User: What surface of the target does this binder cover?

Expert: It covers a largely hydrophobic helix near the N-terminus and the neighbouring strands, out to the C-terminal tail, of the short form of PPOD2 peroxidase from Hydra vulgaris. All structures and binding outcomes here are computed, not measured in a lab.

User: The target sequence is: MKFKAKMKLCILFMMVTSLFAKEKRATLVHKVAIKALVNGLFVCAEKAGKQSLRANRAQIGPWETFEISFSDSQTLTLKSFANGKFVCAEKNGQFPLIANRDQAGPWETFTIVPNKEGVALKSHANGKFVTAENAGKSYLIANRDNADIWERFVIIYL

The starting design, a 66-residue minibinder, is: DPKEKLEKIAEEDPKLAHIALHYFMQFGMPDPSEELKYMPKGKRKKVKKVVKIFRDYAKELEKLLQ

The two are predicted to dock like this:
């Protein structure tokens, strides 16, 4: 029953997103903050982006603000306002996420996936979901096969 | 017709349509009022209106899927 409900939600999402097929070539860019559902805190590019991302801030400032760019309805990159760098799943996602790249390749690319409440982010580096490890007390890292509460985020459009 | 309304909005204001789609996707049926407080009141009202149209369209699609 719950598996079929998730499948139905995914099918509805795909059908609804087909409305944007004409605009597929146009990149849609937004200013956002990202909130981890596990603790209700905003993802921060710590030390002006010099440290890995953590969901530990109650307020949105430049270090919690990202430019999200969609190349299609689900494929995206994140550039930190802290330093103008792309968020990277370092070493094929083996290391925590950090905003340190000038260019966006597979390690900087994510797929947004519906997930009951919020969304999950799957890294193109390794096909794994981004998690706010240790209930958000640790860095964000793309190392989970499934998306449960630690892997759920809310994209807040500014 | 919600499909036609959404197609027109997506053509005329693709950013608005995209924001509304993503809030619809992230919350399904719940009201995103808390998440919308980070944007100006006028924009919040527009987003809420389009989210409702997405909900209407999703209800039509659910009938087609059973």
């Amino acid at each position: 029953m719950k598996f079929k409900a998730k499948m139905k939600l995914c099918i509805l999402f795909m059908m609804v997103t087909s409305l944007f097929a004409k605009e597929k070539r146009a990149t849609l860019v937004h200013k956002v903050a990202i909130k981890a559902l596990v603790n209700g805190l905003f993802v921060c590019a710590e030390k002006a982006g010099k440290q890995s991302l953590r969901a530990n801030r109650a307020q949105i400032g430049p270090w919690e603000t990202f430019e999200i760019s969609f190349s299609d309805s689900q494929t995206l990159t994140l550039k930190s306002f802290a330093n103008g760098k792309f968020v990277c799943a370092e070493k094929n996602g083996q290391f925590p996420l950090i905003a340190n790249r000038d260019q966006a390749g597979p390690w900087e690319t994510f797929t947004i996936v519906p997930n009951k409440e919020g969304v999950a982010l799957k890294s193109h580096a390794n096909g794994k979901f981004v998690t706010a490890e240790n209930a958000g007390k640790s860095y964000l890292i793309a190392n989970r096969d499934n998306a449960d509460i630690w892997e759920r985020f809310v994209i807040i459009y500014l | 017709d919600p499909k036609e309304k959404l197609e027109k909005i997506a053509e005329e204001d693709p950013k608005l349509a995209h924001i509304a789609l993503h809030y619809f996707m992230q919350f399904g049926m719940p009201d995103p009022s808390e998440e919308l407080k980070y944007m100006p009141k006028g924009k919040r009202k527009k987003v809420k209106k389009v989210v409702k149209i997405f909900r209407d369209y999703a209800k039509e699609l659910e009938k087609l899927l059973q």

Would H22L+L65W be a stronger or a weaker candidate for binding?

Expert: Neither; it is predicted to be about equivalent, so the starting design stays. Binder His22 hydrogen-bonds to target Tyr157 and touches Phe70 and Ile112, while leucine keeps only Phe70. Binder Trp65 trades target Leu12 for Lys8. The lost hydrogen bond appears dispensable.

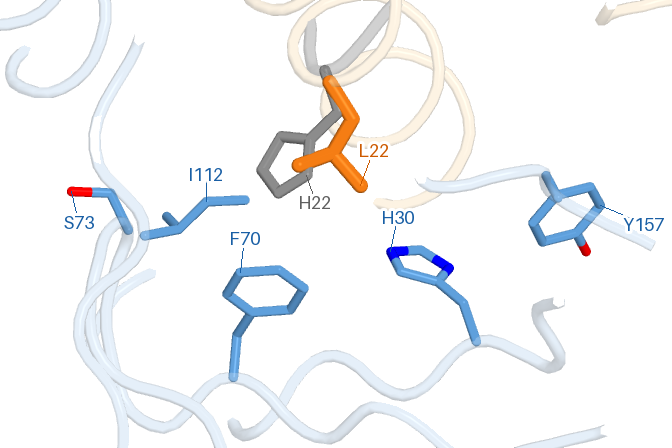
H22L near target Phe70, Ile112 and Tyr157, with the old side chain gray, the new one orange and target residues blue. Here and below, any dashes link polar atoms that lie close in one sampled model; the description keeps to bonds found in a majority of the models.

User: Does K15I+Q26R+F27I hurt binding?

Expert: Yes, it is predicted to hurt. Binder Gln26 hydrogen-bonds to the backbone of target Gly118 and Ile155; arginine loses those bonds and turns to Glu117. Binder Ile15 cannot keep lysine's bond to the target's Val29 backbone, and binder Ile27 leaves target Val154 for Leu9 and Lys116. The new contacts apparently fail to compensate.

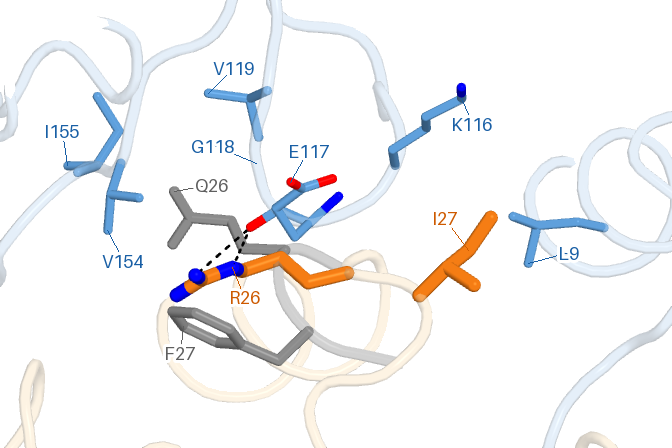
Q26R+F27I with target Lys116, Glu117, Gly118, Val154 and Ile155.

User: Is Y23R+Y38H a better binder than the best design so far?

Expert: No, it is a far poorer one in the predictions. Binder Tyr23 lies against target Tyr157 and hydrogen-bonds to its backbone, whereas arginine finds no lasting partner. In the binder's third helix, the smaller His38 loses target Phe42. Both large rings may matter, though this mutant cannot separate them.

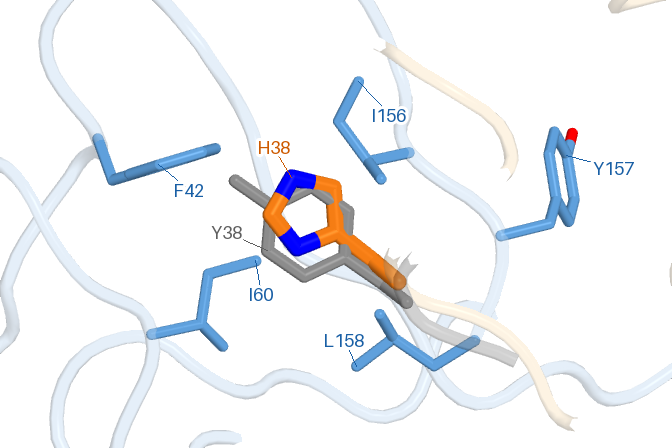
Y38H with target Phe42, Ile60, Ile156 and Leu158.

User: Would E62S+L65M make a stronger or a weaker candidate?

Expert: Neither; the two are modelled as about equal. At the end of the binder's fourth helix, Met65 covers target Ile11 and Leu12 as leucine does, a like-for-like hydrophobic swap. Binder position 62 only grazes target Leu12 either way.

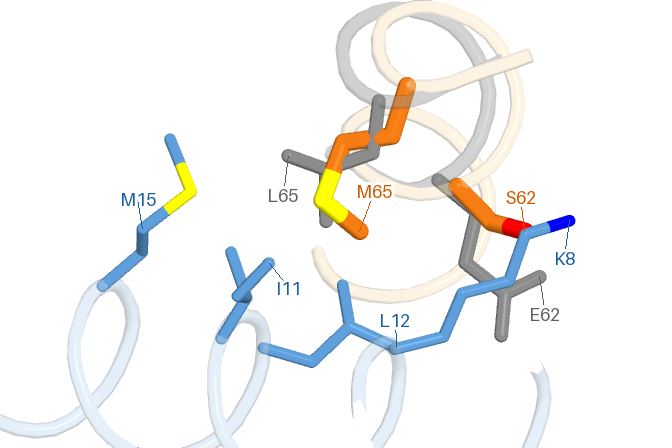
E62S+L65M beside target Ile11 and Leu12.

User: Does H18Q+F54K harm binding?

Expert: Yes, predicted binding falls sharply, and the binder shifts. Binder Gln18 gives up histidine's contacts with target Leu28 and His30, reaching Phe20 and the Ser73 backbone instead. Binder Phe54 rests on target Val16, and lysine loses that contact. A charge probably suits this greasy helix poorly, though either mutation could be responsible.

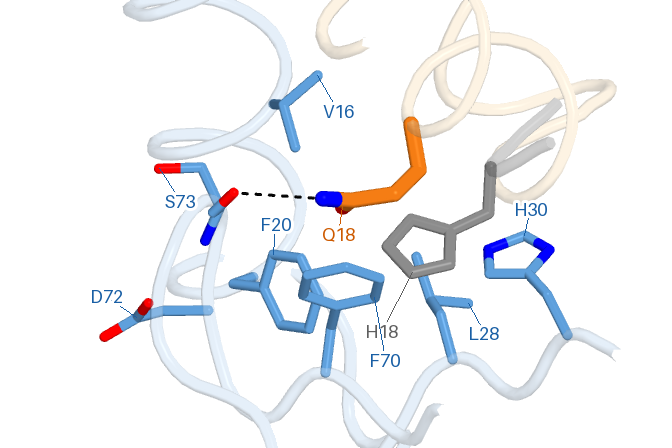
H18Q among target Phe20, Leu28, His30, Phe70 and Ser73.

User: Is E35K+Y57Q better than the best design so far?

Expert: No, it is expected to bind less well. Binder Glu35 forms a salt bridge with target Lys35, and the mutation replaces that attraction with like charges. Binder Gln57 also loses tyrosine's contact with target Val16. The charge reversal is a plausible cause, but is not tested alone.

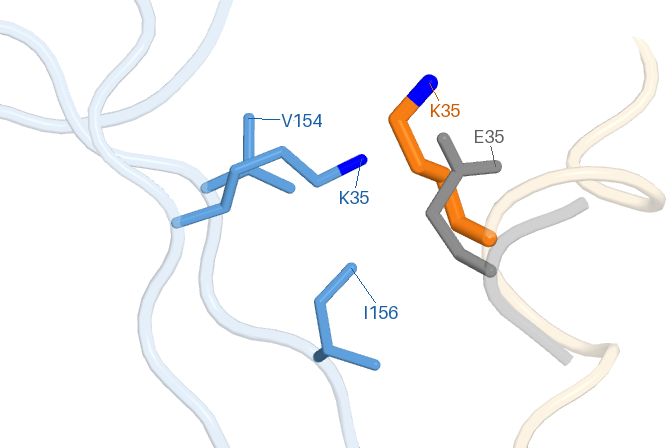
E35K with target Lys35, Val154 and Ile156.

User: Would E11K+H22D be stronger or weaker?

Expert: Neither; predicted binding is about level. Binder Asp22 keeps the hydrogen bond to target Tyr157 but loses Phe70 and Ile112, again suggesting a tolerant position. Binder position 11 hardly meets the target with either charge.

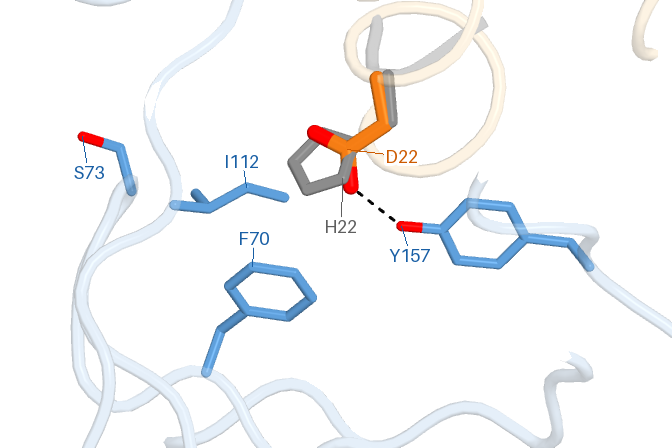
H22D with target Phe70, Ile112 and Tyr157.

User: Does Q26H+Y57A hurt?

Expert: No, computed binding is essentially unchanged, although the binder moves. Binder His26 loses glutamine's hydrogen bonds and sits against target Pro114, while binder Ala57 meets target Leu12 in place of Val16. Binder Tyr23 picks up the bond to the target's Ile155 backbone, which may compensate. The starting design remains the reference.

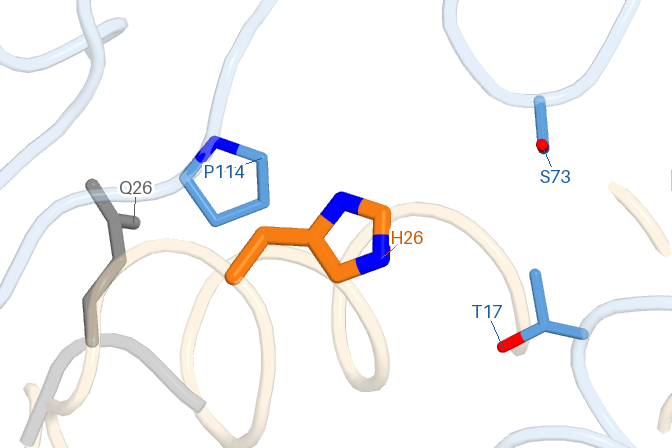
Q26H near target Thr17, Ser73 and Pro114, with the old binder laid onto the new pose.

User: Is H18L+M25L a better binder than the best design so far?

Expert: Yes, it is predicted to be better, and both mutations carry forward. Binder Leu18 gives up the hydrogen bond to target His30 and nestles among Phe20, Ala26, Leu28 and Ser73. Binder Leu25 keeps target Phe13 and Pro114, exchanging Ile112 for Thr17. Hydrophobic fit may explain the gain, but neither leucine can take sole credit.

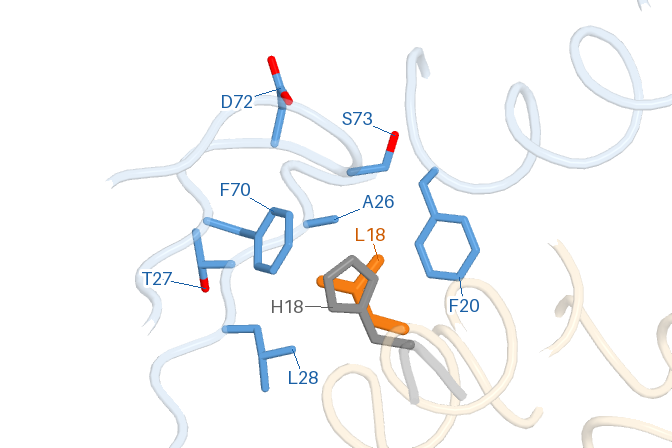
H18L among target Phe20, Ala26, Leu28, Phe70 and Ser73.

User: Would L21Y+K52E be a stronger or a weaker candidate?

Expert: Weaker, the predictions suggest. Binder Tyr21 keeps leucine's contacts with target Thr17 and Phe20, adding Val16 and a hydrogen bond to Thr17. However, binder Leu18 loses target Ala26 and binder Leu25 loses target Thr17. Binder position 52 stays off the interface. The ring may disturb these particular neighbours, but the cause is unclear.

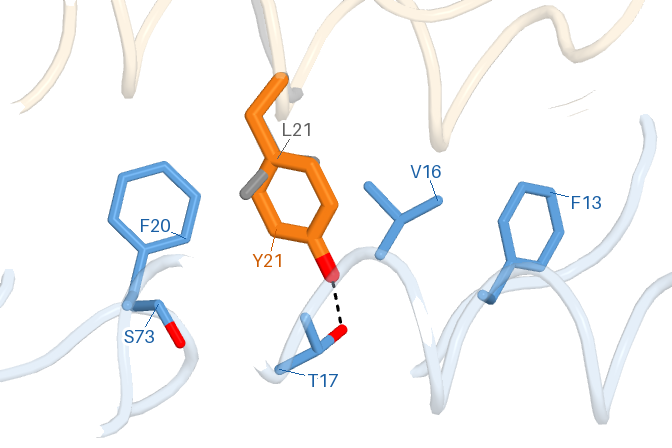
L21Y with target Val16, Thr17 and Phe20.

User: Does D1M+M39L hurt binding?

Expert: No, it is predicted to help, making this the best design so far. In a binder loop, Leu39 keeps methionine's contact with target Tyr157 and adds the terminal Leu158. Binder position 1 has no stable contact before or after, so better hydrophobic cover of the tail is the likelier explanation.

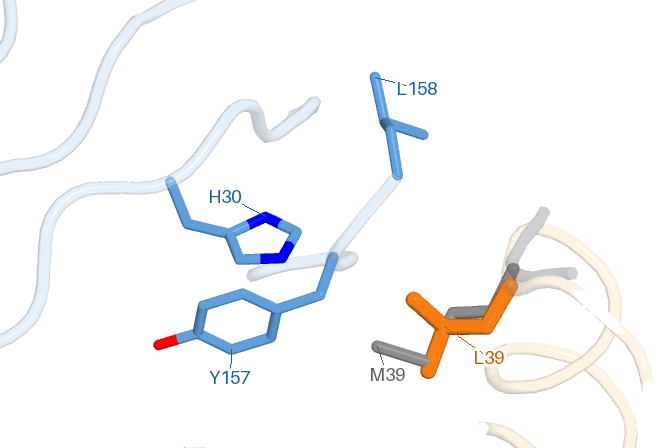
M39L beside target Tyr157 and Leu158.

User: Is K15S+L18H better than that design?

Expert: No, it is modelled as a much poorer binder. Binder His18 regains the hydrogen bond to target His30 but loses leucine's contacts with Phe20, Ala26, Thr27 and Ser73. The short binder Ser15 only brushes target Leu28, and binder Phe24 loses target Phe13 and Val16. The restored bond evidently does not offset the combined losses.

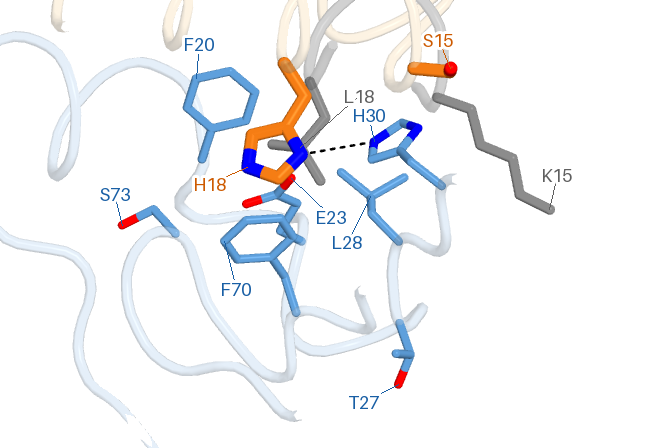
K15S+L18H with target Phe20, Thr27, Leu28, His30 and Phe70.

User: Would L18V+Q26E be stronger or weaker?

Expert: Much weaker, by prediction. The shorter binder Val18 keeps only target Phe20 and Leu28, and binder Glu26 loses glutamine's bonds to target Gly118 and Ile155. Glutamate cannot donate a hydrogen bond to a backbone carbonyl as glutamine can, which may contribute. The binder also shifts, its first helix leaving target Leu19.

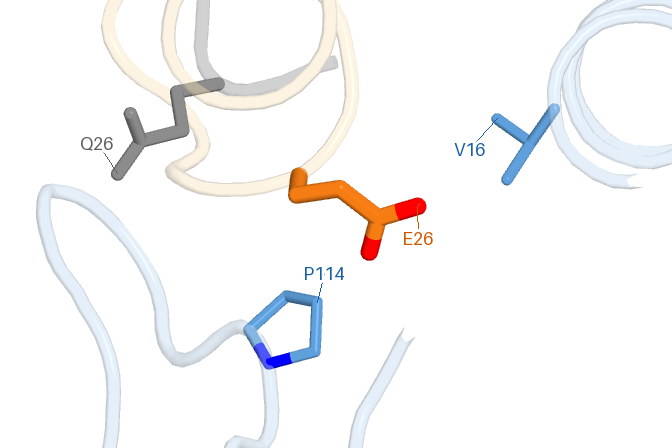
Q26E near target Val16 and Pro114, with the old binder laid onto the new pose.

User: Does F24W+E35F+L65I harm binding?

Expert: Yes, the predicted loss is large. The bulkier binder Trp24 meets target Leu12 in place of Phe13 and Val16. Binder Phe35 loses glutamate's contact with target Ile156, and binder Ile65 moves from target Ile11 to Lys8. Added hydrophobic bulk brings no benefit here, though the blame cannot be divided.

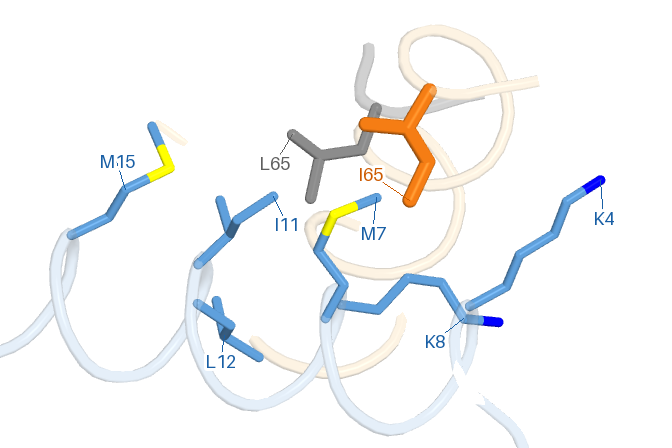
L65I near target Lys8 and Ile11.

User: Is Q26F+F54Y better than the best design so far?

Expert: No, it is computed to be poorer, with a shifted pose. Binder Phe26 abandons glutamine's hydrogen bonds for contact with target Gln74, Ile112 and Pro114. Binder Tyr54 loses target Val16 and only skims Phe20. As with lysine there, a more polar side chain may sit badly against the target's helix.

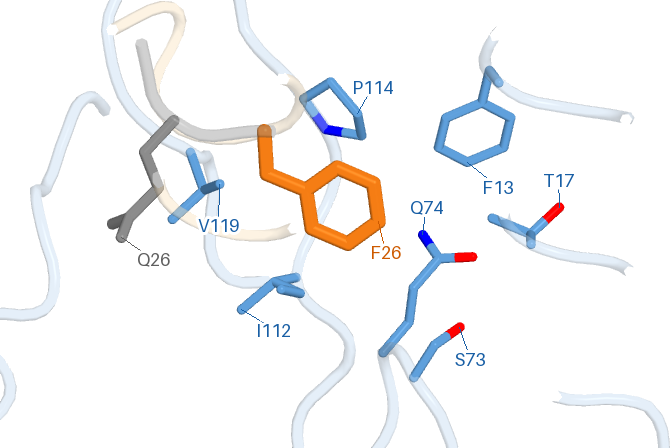
Q26F with target Gln74, Ile112 and Pro114.

User: Would L39F+Y57F be a stronger or a weaker candidate?

Expert: Far weaker, according to the predictions. Binder Phe39 keeps target Tyr157 but loses Leu158, and binder Phe57 leaves target Val16 and Leu19 for Leu12. Leucine may fit the tail better than a rigid ring, but the contacts do not fully explain so large a drop.

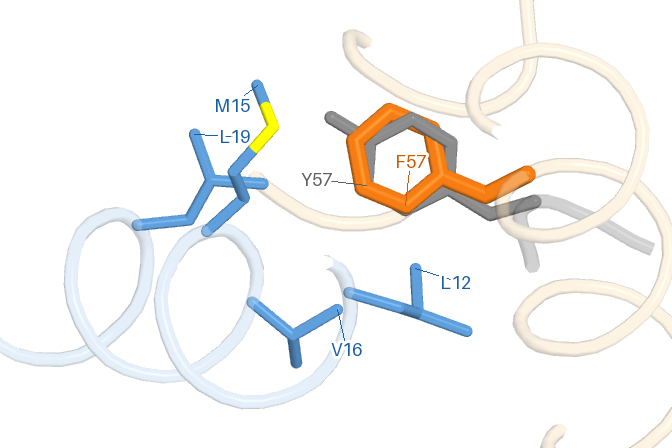
Y57F with target Leu12, Val16 and Leu19.

User: Does H22I+P30K hurt?

Expert: No, it improves predicted binding, and both mutations are kept. Binder Ile22 drops histidine's hydrogen bonds to target Ser73 and Tyr157 and fits against Phe70, Ile112, Ile155 and Tyr157, a broader hydrophobic patch than leucine reaches there. Binder Lys30 forms a salt bridge with target Glu117, where proline has no steady partner. Either could supply the gain.

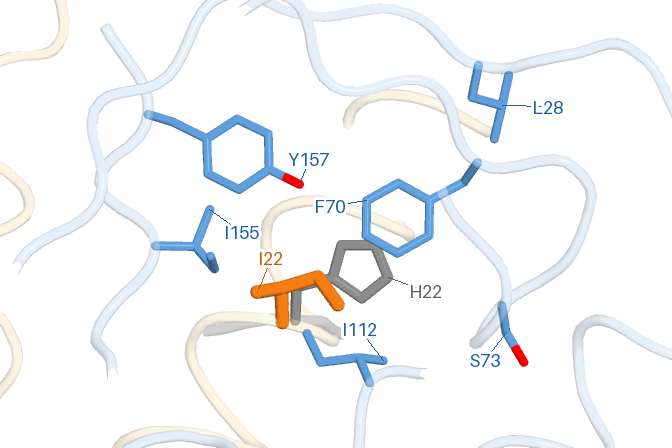
H22I among target Phe70, Ile112, Ile155 and Tyr157.

User: Is L18H+L21Y+I53L better than the best design so far?

Expert: Yes, it is predicted to be the better binder, and all three carry forward. Binder His18 keeps target Leu28 and Phe70, adding Phe20 and a hydrogen bond to the Ser73 backbone. Binder Tyr21 adds target Val16 to Phe20, while binder position 53 stays off the interface. L18H and L21Y each appear in an earlier, poorer mutant, so their value seems to depend on the surrounding residues.

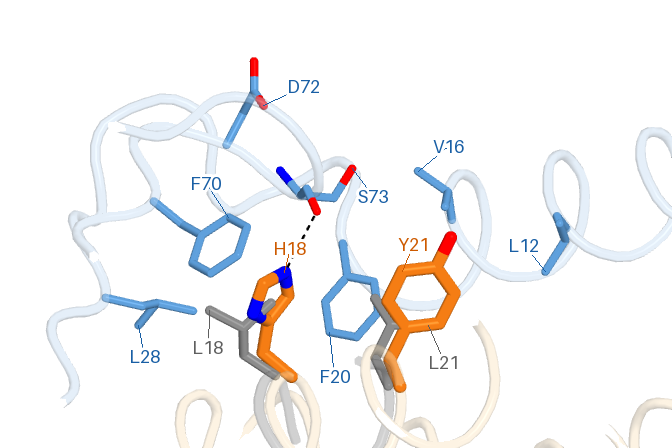
L18H+L21Y with target Val16, Phe20, Leu28, Phe70 and Ser73.

User: Would Y23H+Y57G be stronger or weaker?

Expert: Much weaker, the modelling indicates. Binder His23, like arginine there, loses both the packing and the hydrogen bond with target Tyr157. Binder Gly57 loses target Met15, and glycine may also loosen the binder's fourth helix. Both replacements of Tyr23 accompany large drops, though neither comes alone.

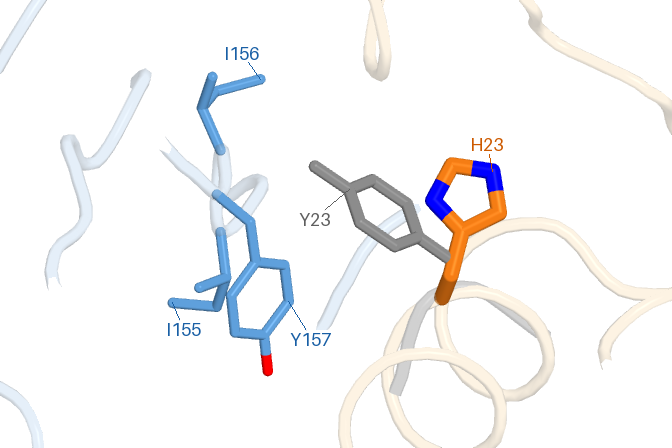
Y23H near target Ile155, Ile156 and Tyr157.

User: Which design is best overall?

Expert: The one carrying D1M+L21Y+H22I+M25L+P30K+M39L+I53L, with binder position 18 back at histidine. It is predicted to bind far better than the start, with a confidently modelled interface.

Its sequence is: MPKEKLEKIAEEDPKLAHIAYIYFLQFGMKDPSEELKYLPKGKRKKVKKVVKLFRDYAKELEKLLQ

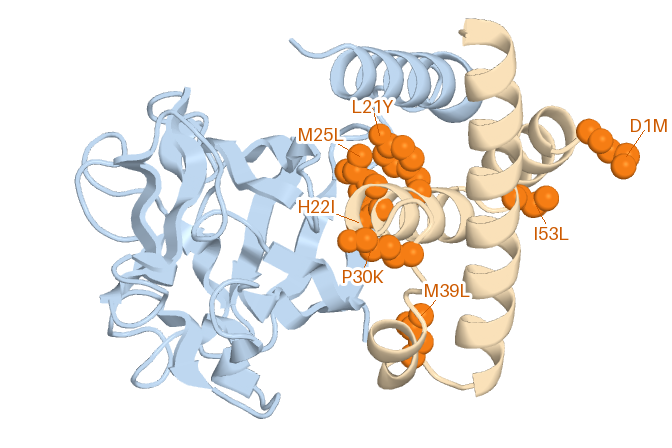
The whole final complex, with the target pale blue, the binder pale orange and side chains that differ from the start as orange spheres.

User: What does this target want from a binder?

Expert: The predictions favor a binder whose second helix combines hydrophobic packing with hydrogen bonds to the target's backbone. That means binder Tyr23 against target Tyr157, Gln26 at target Gly118 and Ile155, Ile22 against target Phe70 and Ile112, and Leu25 by target Pro114. Near target Phe20, binder His18 with Tyr21 does well, as does leucine at both positions in an earlier setting.

Around that core, they favor binder Tyr38 and Leu39 over the target's tail, Glu35 opposite target Lys35, and Phe24, Phe54 and Tyr57 along the target's hydrophobic helix. Binder Lys30 may help, although its salt bridge is not evident in the final model.

They argue against replacing binder Tyr23 or Glu35, making position 54 polar, enlarging positions 24 or 39, or putting arginine, glutamate or phenylalanine at 26, where histidine is tolerated. Since every mutant combines mutations, these preferences are inferences, and real binding remains unknown.